A nanobody against a DUF6265 domain-containing protein from Microscilla: substitutions at the interface

Target (DUF6265 domain-containing protein, possibly one domain of a longer chain): MRWISQWLATGCLVFITLSFGYGQMLNKLPTDKFFNQIVGTWKLNNRPVLEQWTQATSGSFQARVLDLSKGDSTFTETIRVIKDKGQVCFVAKVLEQNDGKPIKFRLAKKRKKKVIFINEKHDFPQKIEYRLKNTQTLQVQISGVVRKKVRKITFVYQRIK
Starting nanobody: QVQLVESGGGLVQAGGSLRLSCAASRRTRDLSGMAWFRQAPGKEREFVAKINTRSGTTTYGDSVKGRFTISRDNAEYLVYLQMDSLKPEDTAVYYCAASPGGFGLNFEELFFYWGQGTQVTVSS

This is the structural model for those sequences.
């Protein structure tokens, strides 16, 4: 009786372990292919600013923005890409603005090399575009209508890691 | 339309103090952040100080930290820059600026409203 139980338990554990591993990989977002390409550290052209993208163990993508000119190297902004109420959201938290309150932008467009997030109710920006120009160059555009005038600001980053 | 008007510039001896004012044409709480920038002759414009107009949170450039103080009035139409322990290198045109929205970065491109500037001259 004991020898039969050991063989059945061993076989069950192998299958359970494999099935459990696959179950942990199921929580994917449609933007994951884009954000996986930008994992790493990005240096803003002509400015002492870094944007660092990572993937958490949950599989979700996140970033922090660091302003190296401040002397203490503290981050100035955090970014998370989450699913909220069936929508992919870009969630930005600026420590020194909006009292650290997160601002959500919903996914408007995704492509292999581009994602666009929008929040029509935000003062500025109302639109955030990430575009991977090549494996070493990331362009971030922020835009919106401010006092009936279209404003657009472009940041160009080079990969350093 | 937002109008910003600086005042309080002038000539001051090294070690002295000066207070700049920025009058806004609308309540400062309706603007996400207000800042002071300065430009010395032959130099690029540099960030001096910023105040979040709702929370009162302040940020300073490294060259002025501990000597300058940004504040706002109770009526929320004025922003001040108190400049203490002034040095000749503080000589510049000082600009008031405002931003409707926020990033943690203090780049001049993120500020859409600007005053005409006020001259500060610090003599030795």
């Amino acid at each position: 009786m004991r020898w039969i139980s050991q063989w059945l338990a061993t076989g069950c554990l192998v299958f359970i372990t494999l099935s459990f591993g696959y179950g942990q990989m199921l929580n994917k977002l449609p933007t994951d292919k884009f954000f996986n390409q930008i994992v790493g550290t990005w240096k803003l052209n002509n400015r002492p600013v870094l944007e660092q993208w990572t993937q958490a163990t949950s599989g979700s993508f996140q970033a922090r923005v660091l302003d190296l000119s401040k002397g203490d190297s503290t981050f100035t902004e955090t970014i998370r890409v989450i699913k909220d109420k069936g929508q992919v959201c870009f969630v930005a938290k600026v420590l020194e603005q909006n009292d650290g309150k997160p601002i959500k932008f919903r996914l408007a467009k995704k492509r292999k090399k581009k994602v666009i997030f929008i929040n029509e109710k935000h003062d500025f920006p109302q639109k955030i575009e990430y575009r991977l120009k090549n494996t070493q160059t990331l362009q971030v555009q922020i835009s919106g209508v401010v006092r009936k005038k279209v404003r657009k600001i472009t940041f160009v980053y080079q990969r350093i890691k | 339309q937002v109008q910003l008007v600086e005042s309080g510039g002038g000539l001051v001896q090294a070690g002295g103090s000066l207070r700049l004012s920025c009058a806004a044409s609308r309540r400062t709480r309706d603007l996400s952040g207000m800042a002071w920038f300065r430009q010395a002759p032959g130099k690029e414009r540099e960030f001096v100080a910023k105040i979040n107009t709702r929370s009162g949170t302040t940020t300073y450039g490294d060259s002025v930290k501990g000597r300058f103080t940004i504040s706002r009035d109770n009526a929320e139409y004025l922003v001040y820059l108190q400049m203490d322990s002034l040095k000749p290198e503080d000589t510049a045109v000082y600009y008031c600026a405002a931003s409707p929205g926020g990033f943690g970065l203090n780049f001049e491109e993120l500020f859409f409203y600007w005053g005409q500037g006020t001259q500060v001259t610090v003599s030795s």

Both chains were numbered sequentially as shown, so the nanobody positions do not follow an antibody numbering scheme. The structures and the effects of every substitution were calculated from modelled interfaces; nothing here was measured at the bench.

The site on the target combined a nonpolar surface with many charges. Leu44, Val49, Val65, Val94, Ile142, Val146, Ile153 and Phe155 lay on strands, with Phe124 and Pro125 in a nearby loop. Around them sat basic residues (Arg47, Lys70, Arg147, Arg151) and acidic ones (Glu77, Glu96, Asp99, Asp123).

The starting nanobody met this surface mostly with CDR3. Its Pro100, Phe103, Leu105, Phe107 and Phe112 covered nonpolar target residues, while its Glu109 formed a salt bridge with target Arg47. In CDR2, its Lys50 paired with target Glu96. This design was the first baseline; each candidate below was compared with the baseline of its moment.

The first candidate combined two substitutions, Arg26 to Leu in CDR1 and Phe107 to Trp in CDR3. Arg26 had no steady contact with the target, while Phe107 lay against target Leu44, Arg47, Val49 and Phe155. In the Arg26 to Leu, Phe107 to Trp variant, the predicted bond with the target was weaker than in the baseline, which stayed unchanged. Leu26 now rested on target Arg147, but Trp107 no longer reached Phe155, and the binder's Leu105 lost Val49. The larger aromatic ring probably fitted less well here, though the two substitutions were not separated.

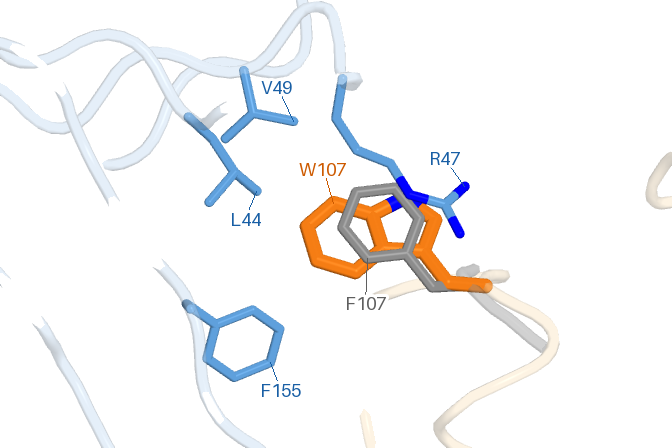
Binder Phe107 to Trp, with the old side chain in gray, the new one in orange and target residues Leu44, Arg47, Val49 and Phe155 in blue. In every panel, a dashed line is a polar contact in that particular model; some don't hold up in repeat predictions, and the text doesn't count them.

The next candidate changed Gly33 to Leu in CDR1. Glycine has no side chain, and this one had no steady contact with the target. Quick pass on Gly33 to Leu: it seemed to help binding, by prediction, and became the new baseline. Leu33 made only a slight contact with target Gln97, and the salt bridge between the binder's Lys50 and target Glu96 disappeared. The contacts do not explain the gain.

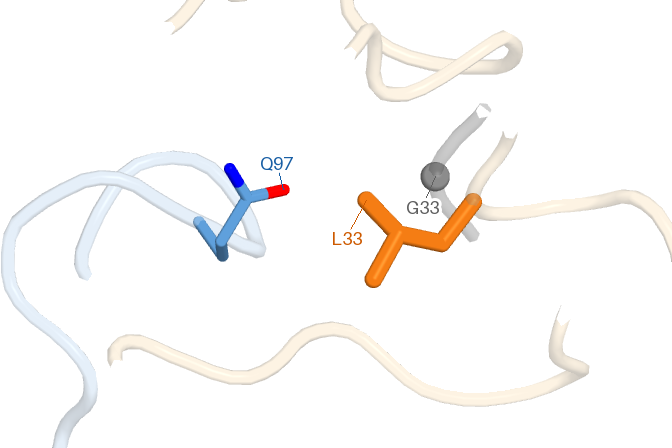
Binder Gly33 to Leu, shown with target Gln97.

Leu31 to Phe in CDR1 and Phe107 to Leu in CDR3 were then tried together. Leu31 had no steady contact, and Phe107 still covered target Leu44, Arg47, Val49 and Phe155. Probably, this pair left the binder holding the target more tightly, according to the model, and both substitutions were carried forward. Phe31 still had no steady contact, and Leu107 kept only Arg47. Elsewhere, the binder's Val2 settled against target Arg147 and its Leu110 against Phe155. Those new nonpolar contacts may have offset what position 107 gave up, but the credit cannot be divided.

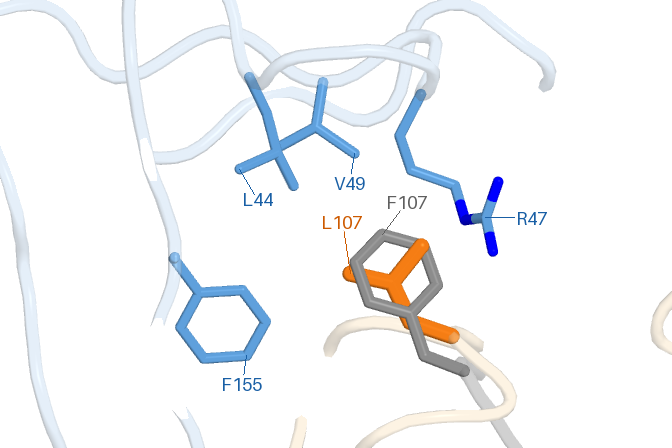
Binder Phe107 to Leu, shown with target Leu44, Arg47, Val49 and Phe155.

Another CDR3 pair followed: Gly101 to Met and Leu107 to Gly. Gly101 had a slight contact with target Phe124, and Leu107 lay on Arg47. In the Gly101 to Met, Leu107 to Gly variant, the bond with the target was predicted to be far weaker than in the baseline, which was kept. Neither new residue could be placed reliably in the model. Glycine has no side chain to cover Arg47, which may have contributed, but the effect of Met101 was not isolated.

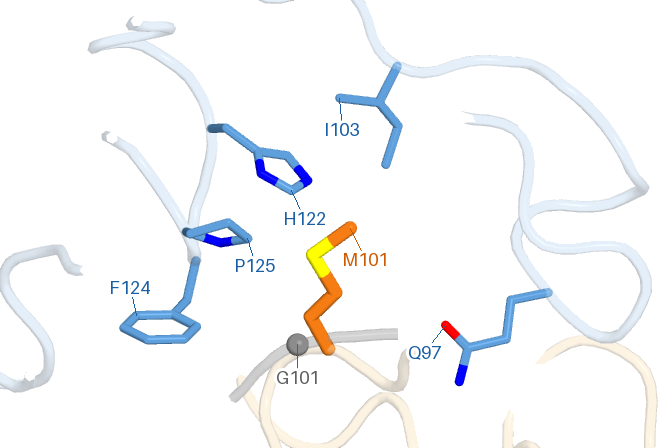
Binder Gly101 to Met, shown with target Gln97, Ile103, His122, Phe124 and Pro125.

The next candidate changed Phe112 to Val, in CDR3. Phe112 lay against target Phe124, Arg151 and Ile153. Quick pass on Phe112 to Val: it seemed to hurt binding in the predictions, and the baseline stood. Val112 kept only Phe124, and the whole binding pose shifted. The binder's Arg54 exchanged its salt bridge with target Asp123 for contact with Glu96, while its Arg26 took up a salt bridge with Asp123. The likely reason is size: valine is too short to cover what phenylalanine covered.

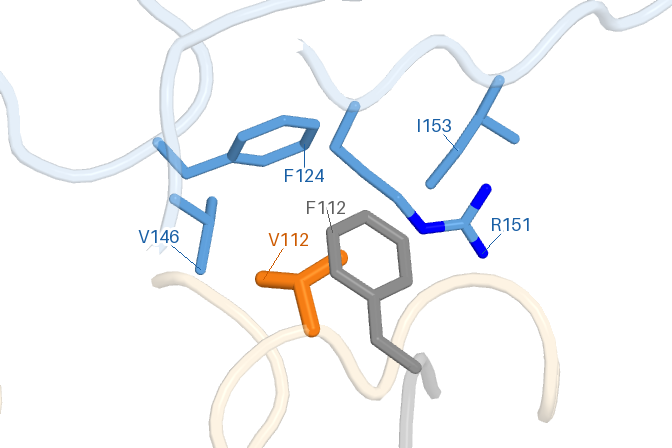
Binder Phe112 to Val, shown with target Phe124, Val146, Arg151 and Ile153.

Leu107 to Gln and Glu109 to Trp, both in CDR3, came next. Both original residues met target Arg47, Leu107 by contact and Glu109 through a salt bridge. Probably, this pair left the binder holding the target much less tightly, as computed, so neither was adopted. Gln107 had only slight contacts with Arg47, Val49 and Asp67. Trp109 gained Leu44 and Ile153 and still touched Arg47, but it carries no negative charge to pair with that arginine. Losing the salt bridge is a plausible cause, though Gln107 may share the blame.

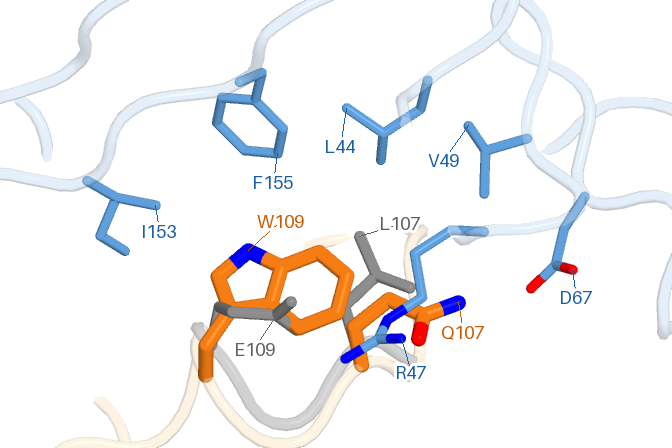
Binder Leu107 to Gln and Glu109 to Trp, shown with target Leu44, Arg47, Val49, Asp67, Ile153 and Phe155.

Gly102 to Leu and Leu105 to Pro were also tried as a CDR3 pair. Gly102 had slight contacts with target Val94 and Phe124, and Leu105 lay on Val49 and Val65. In the Gly102 to Leu, Leu105 to Pro variant, the bond with the target was predicted to be about as strong as in the baseline, which was retained. Leu102 settled on Val94, and Pro105 kept both valines and added Glu77. The binder's Asn52 and Thr57 also gained hydrogen bonds to Glu96, and the backbone of its Gly104 gained one to Glu77. Nonpolar cover was preserved, which fits the neutral result, although the extra bonds brought no predicted gain.

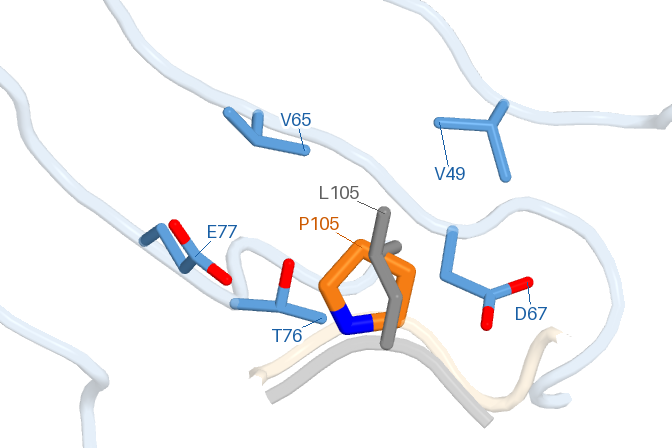
Binder Leu105 to Pro, shown with target Val49, Val65, Asp67, Thr76 and Glu77.

In CDR2, Asn52 to Ile was tested alone. Asn52 had no steady contact with the target in the baseline. Quick pass on Asn52 to Ile: it seemed to hurt binding badly, by prediction, and was dropped. Ile52 had a slight contact with target Gln97. The binder's Tyr113 gained Arg147, but its Val2 lost that residue and its Arg54 lost the salt bridge with Asp123. That lost charge pair may account for part of the drop.

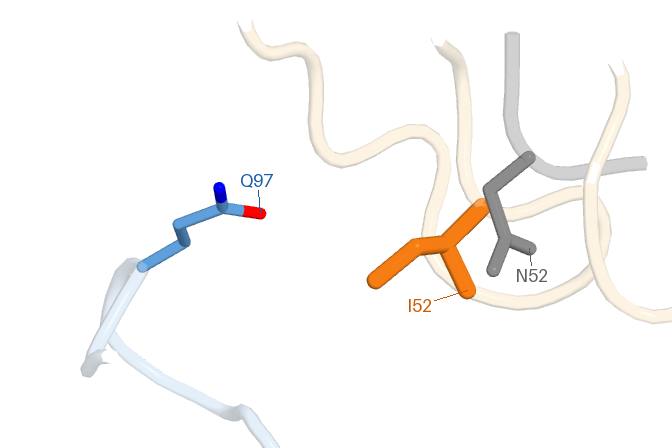
Binder Asn52 to Ile, shown with target Gln97.

The next pair was Thr28 to Ile in CDR1 and Gly102 to Asn in CDR3. Thr28 had no steady contact, and Gly102 had only slight ones with target Val94 and Phe124. Probably, the pair left the binder holding the target more tightly, in the model's estimate, and it became the new baseline. Ile28 still had no steady contact, while Asn102 added a slight contact with Glu96. These small changes do not explain the gain, nor show which substitution produced it.

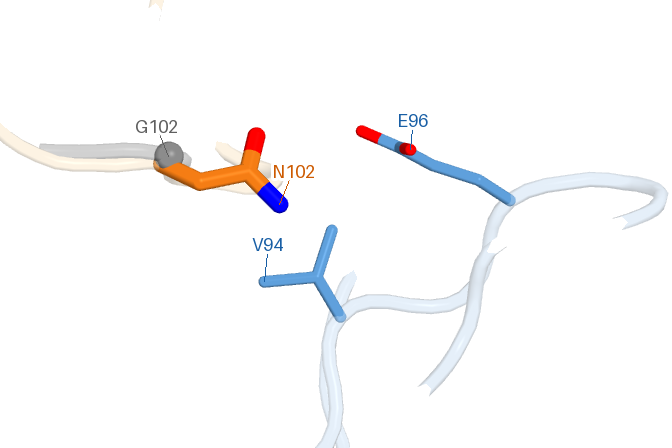
Binder Gly102 to Asn, shown with target Val94 and Glu96.

Ser32 to Asn in CDR1 was combined with Phe112 to Met in CDR3. Ser32 had a slight contact with target Asp123, and Phe112 lay on Phe124, Arg151 and Ile153. In the Ser32 to Asn, Phe112 to Met variant, the bond with the target was predicted to be about as strong as in the baseline, which did not change. Asn32 formed a hydrogen bond with Asp123, and Met112 kept all three of the phenylalanine's contacts. Methionine's long, nonpolar side chain probably made that possible.

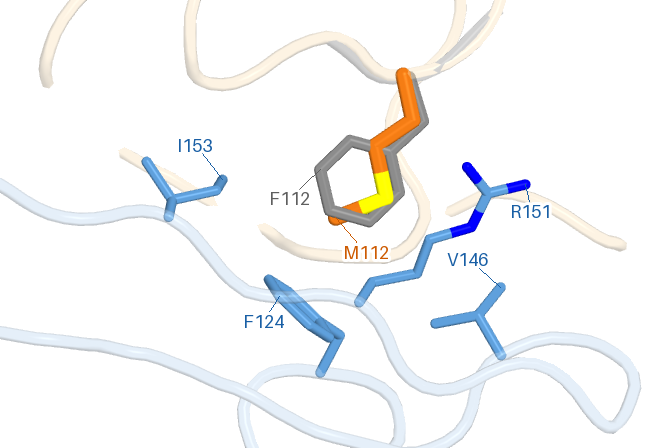
Binder Phe112 to Met, shown with target Phe124, Val146, Arg151 and Ile153.

Phe103 to Pro in CDR3 was a single substitution. Phe103 lay against target Phe124, Pro125 and Ile142. Quick pass on Phe103 to Pro: it seemed to hurt binding severely in the predictions, and the baseline stayed. Pro103 had only a slight contact with Val94. The small proline probably left the nonpolar patch uncovered.

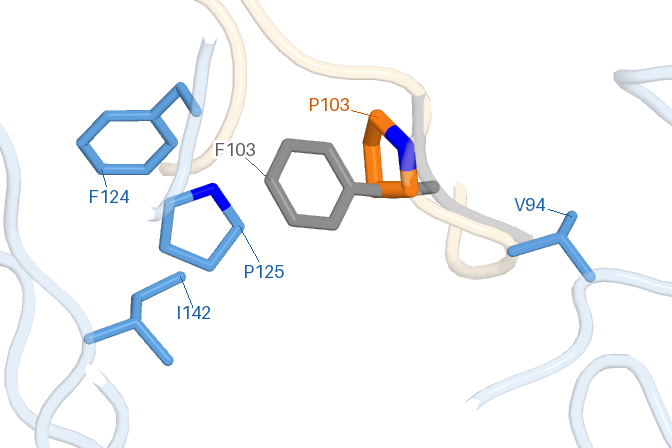
Binder Phe103 to Pro, shown with target Val94, Phe124, Pro125 and Ile142.

Arg26 to His was tried in CDR1. Arg26 rested on target Arg147 despite their like charges. Probably, Arg26 to His left the binder holding the target just as tightly, by the model's reckoning, and it was not carried forward. His26 kept the contact with Arg147, which fits the lack of change.

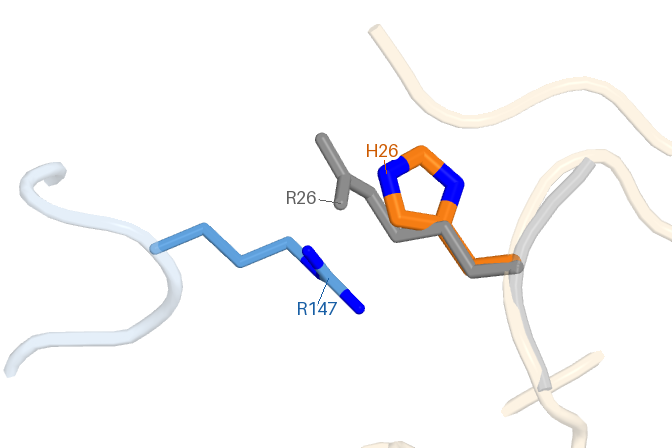
Binder Arg26 to His, shown with target Arg147.

Position 103 was changed again, this time from Phe to Ile. The baseline Phe103 still met target Phe124, Pro125 and Ile142. In the Phe103 to Ile variant, the bond with the target was predicted to be far weaker than in the baseline, which was kept. Ile103 held Phe124 but lost Pro125 and Ile142. Isoleucine is nonpolar but smaller than phenylalanine, and probably covered too little of the patch.

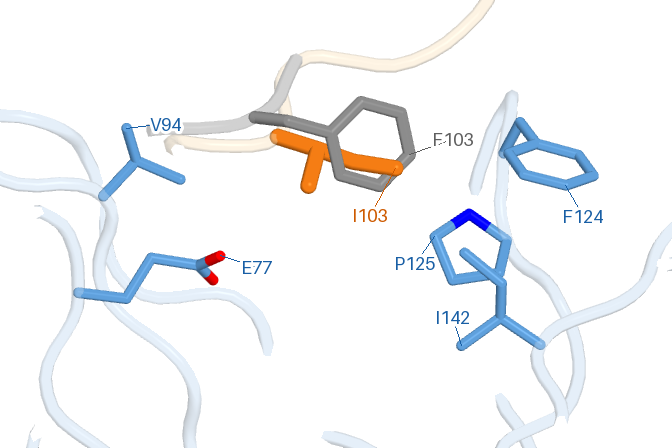
Binder Phe103 to Ile, shown with target Glu77, Val94, Phe124, Pro125 and Ile142.

Phe112 to Ile returned to the other end of CDR3, where Phe112 covered target Phe124, Arg151 and Ile153. Quick pass on Phe112 to Ile: it seemed to hurt binding greatly, by prediction, and was set aside. Ile112 kept only Phe124, and the pose shifted. The binder's Arg26 and Arg54 gained salt bridges with Asp123 and Glu96, but its Val2 and Arg26 left Arg147. As with valine, the shorter side chain probably failed to span the site.

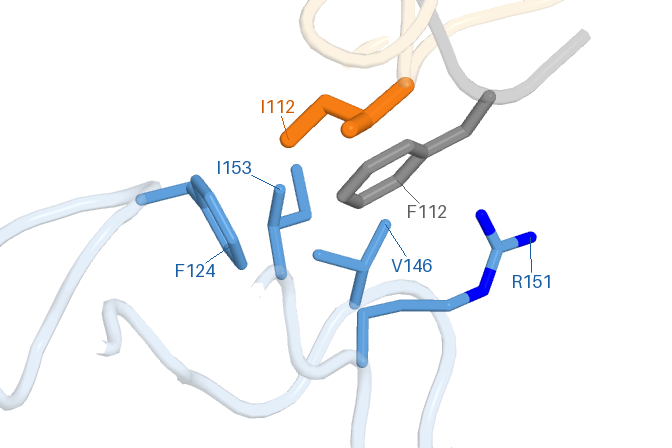
Binder Phe112 to Ile, shown with target Phe124, Val146, Arg151 and Ile153.

In CDR1, Asp30 to Glu replaced one acidic residue with another. Asp30 formed a salt bridge with target Arg147. Probably, Asp30 to Glu left the binder holding the target just as tightly, as modelled, and the baseline stayed. Glu30 kept the salt bridge, as its matching charge would suggest. The binder's Arg26 lost its contact with Arg147, while the backbone of its Gly104 gained a hydrogen bond to Glu77.

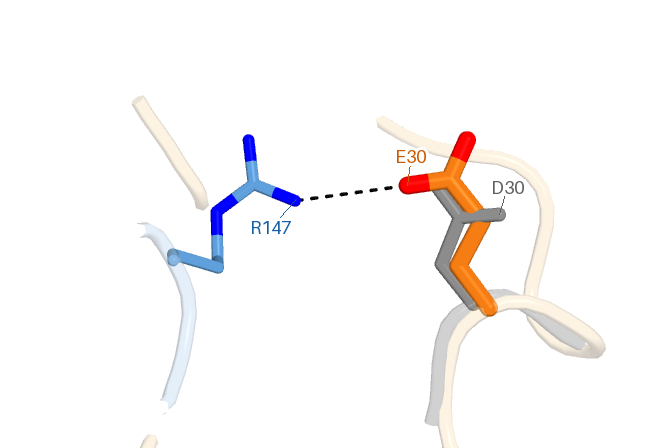
Binder Asp30 to Glu, shown with target Arg147.

Phe103 to Met and Leu110 to Trp were tried together in CDR3. Phe103 covered target Phe124, Pro125 and Ile142, and Leu110 lay on Phe155. In the Phe103 to Met, Leu110 to Trp variant, the bond with the target was predicted to be weaker than in the baseline, which was retained. Met103 moved to Phe155, while Trp110 covered Phe124, Ile142 and Ile153. Even with two large nonpolar side chains, contact with Pro125 was missing, which may have mattered; the two effects were not separated.

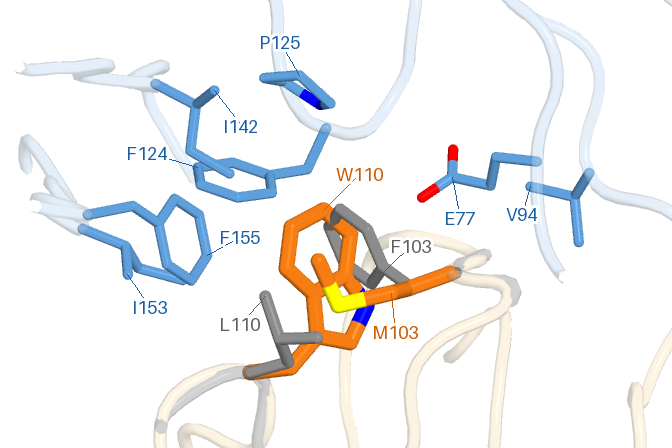
Binder Phe103 to Met and Leu110 to Trp, shown with target Glu77, Val94, Phe124, Pro125, Ile142, Ile153 and Phe155.

The overall best was therefore the baseline set by Thr28 to Ile with Gly102 to Asn, which also carried Gly33 to Leu, Leu31 to Phe and Phe107 to Leu. It was predicted to bind far better than the starting nanobody.

Best design: QVQLVESGGGLVQAGGSLRLSCAASRRIRDFSLMAWFRQAPGKEREFVAKINTRSGTTTYGDSVKGRFTISRDNAEYLVYLQMDSLKPEDTAVYYCAASPGNFGLNLEELFFYWGQGTQVTVSS

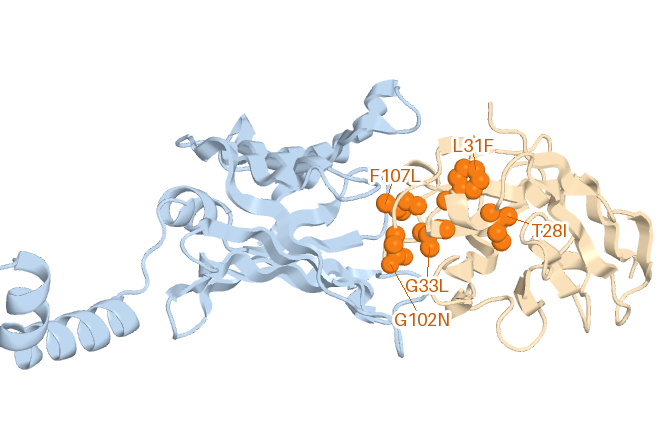
The whole final complex, with the target in pale blue, the binder in pale orange and the side chains that differ from the start as orange spheres.

For this target, the predictions favored a CDR3 that covers the nonpolar surface with large side chains. Position 103 wanted Phe, against target Phe124, Pro125 and Ile142; Pro and Ile both fell far short, and Met did worse alongside Trp110. Position 112 wanted a side chain long enough to reach Phe124, Arg151 and Ile153. Phe did this, and Met seemed acceptable, though it was tested only with Asn32; Val and Ile were too short. At position 107, Leu was part of a gain, while Trp, Gly and Gln all appeared in weaker pairs, so the preference is suggestive only.

Charge mattered at the edges. The predictions favored keeping an acidic residue at position 109 facing target Arg47, although its loss was tested only with Gln107. At position 30, Asp and Glu served equally well against Arg147. Asn52 was best left alone, and position 26 accepted His as readily as Arg. Leu33 helped by itself, for reasons the contacts do not show; the gains with Phe31, Ile28 and Asn102 came in pairs and remain shared. The main things to avoid were small or short side chains at positions 103 and 112.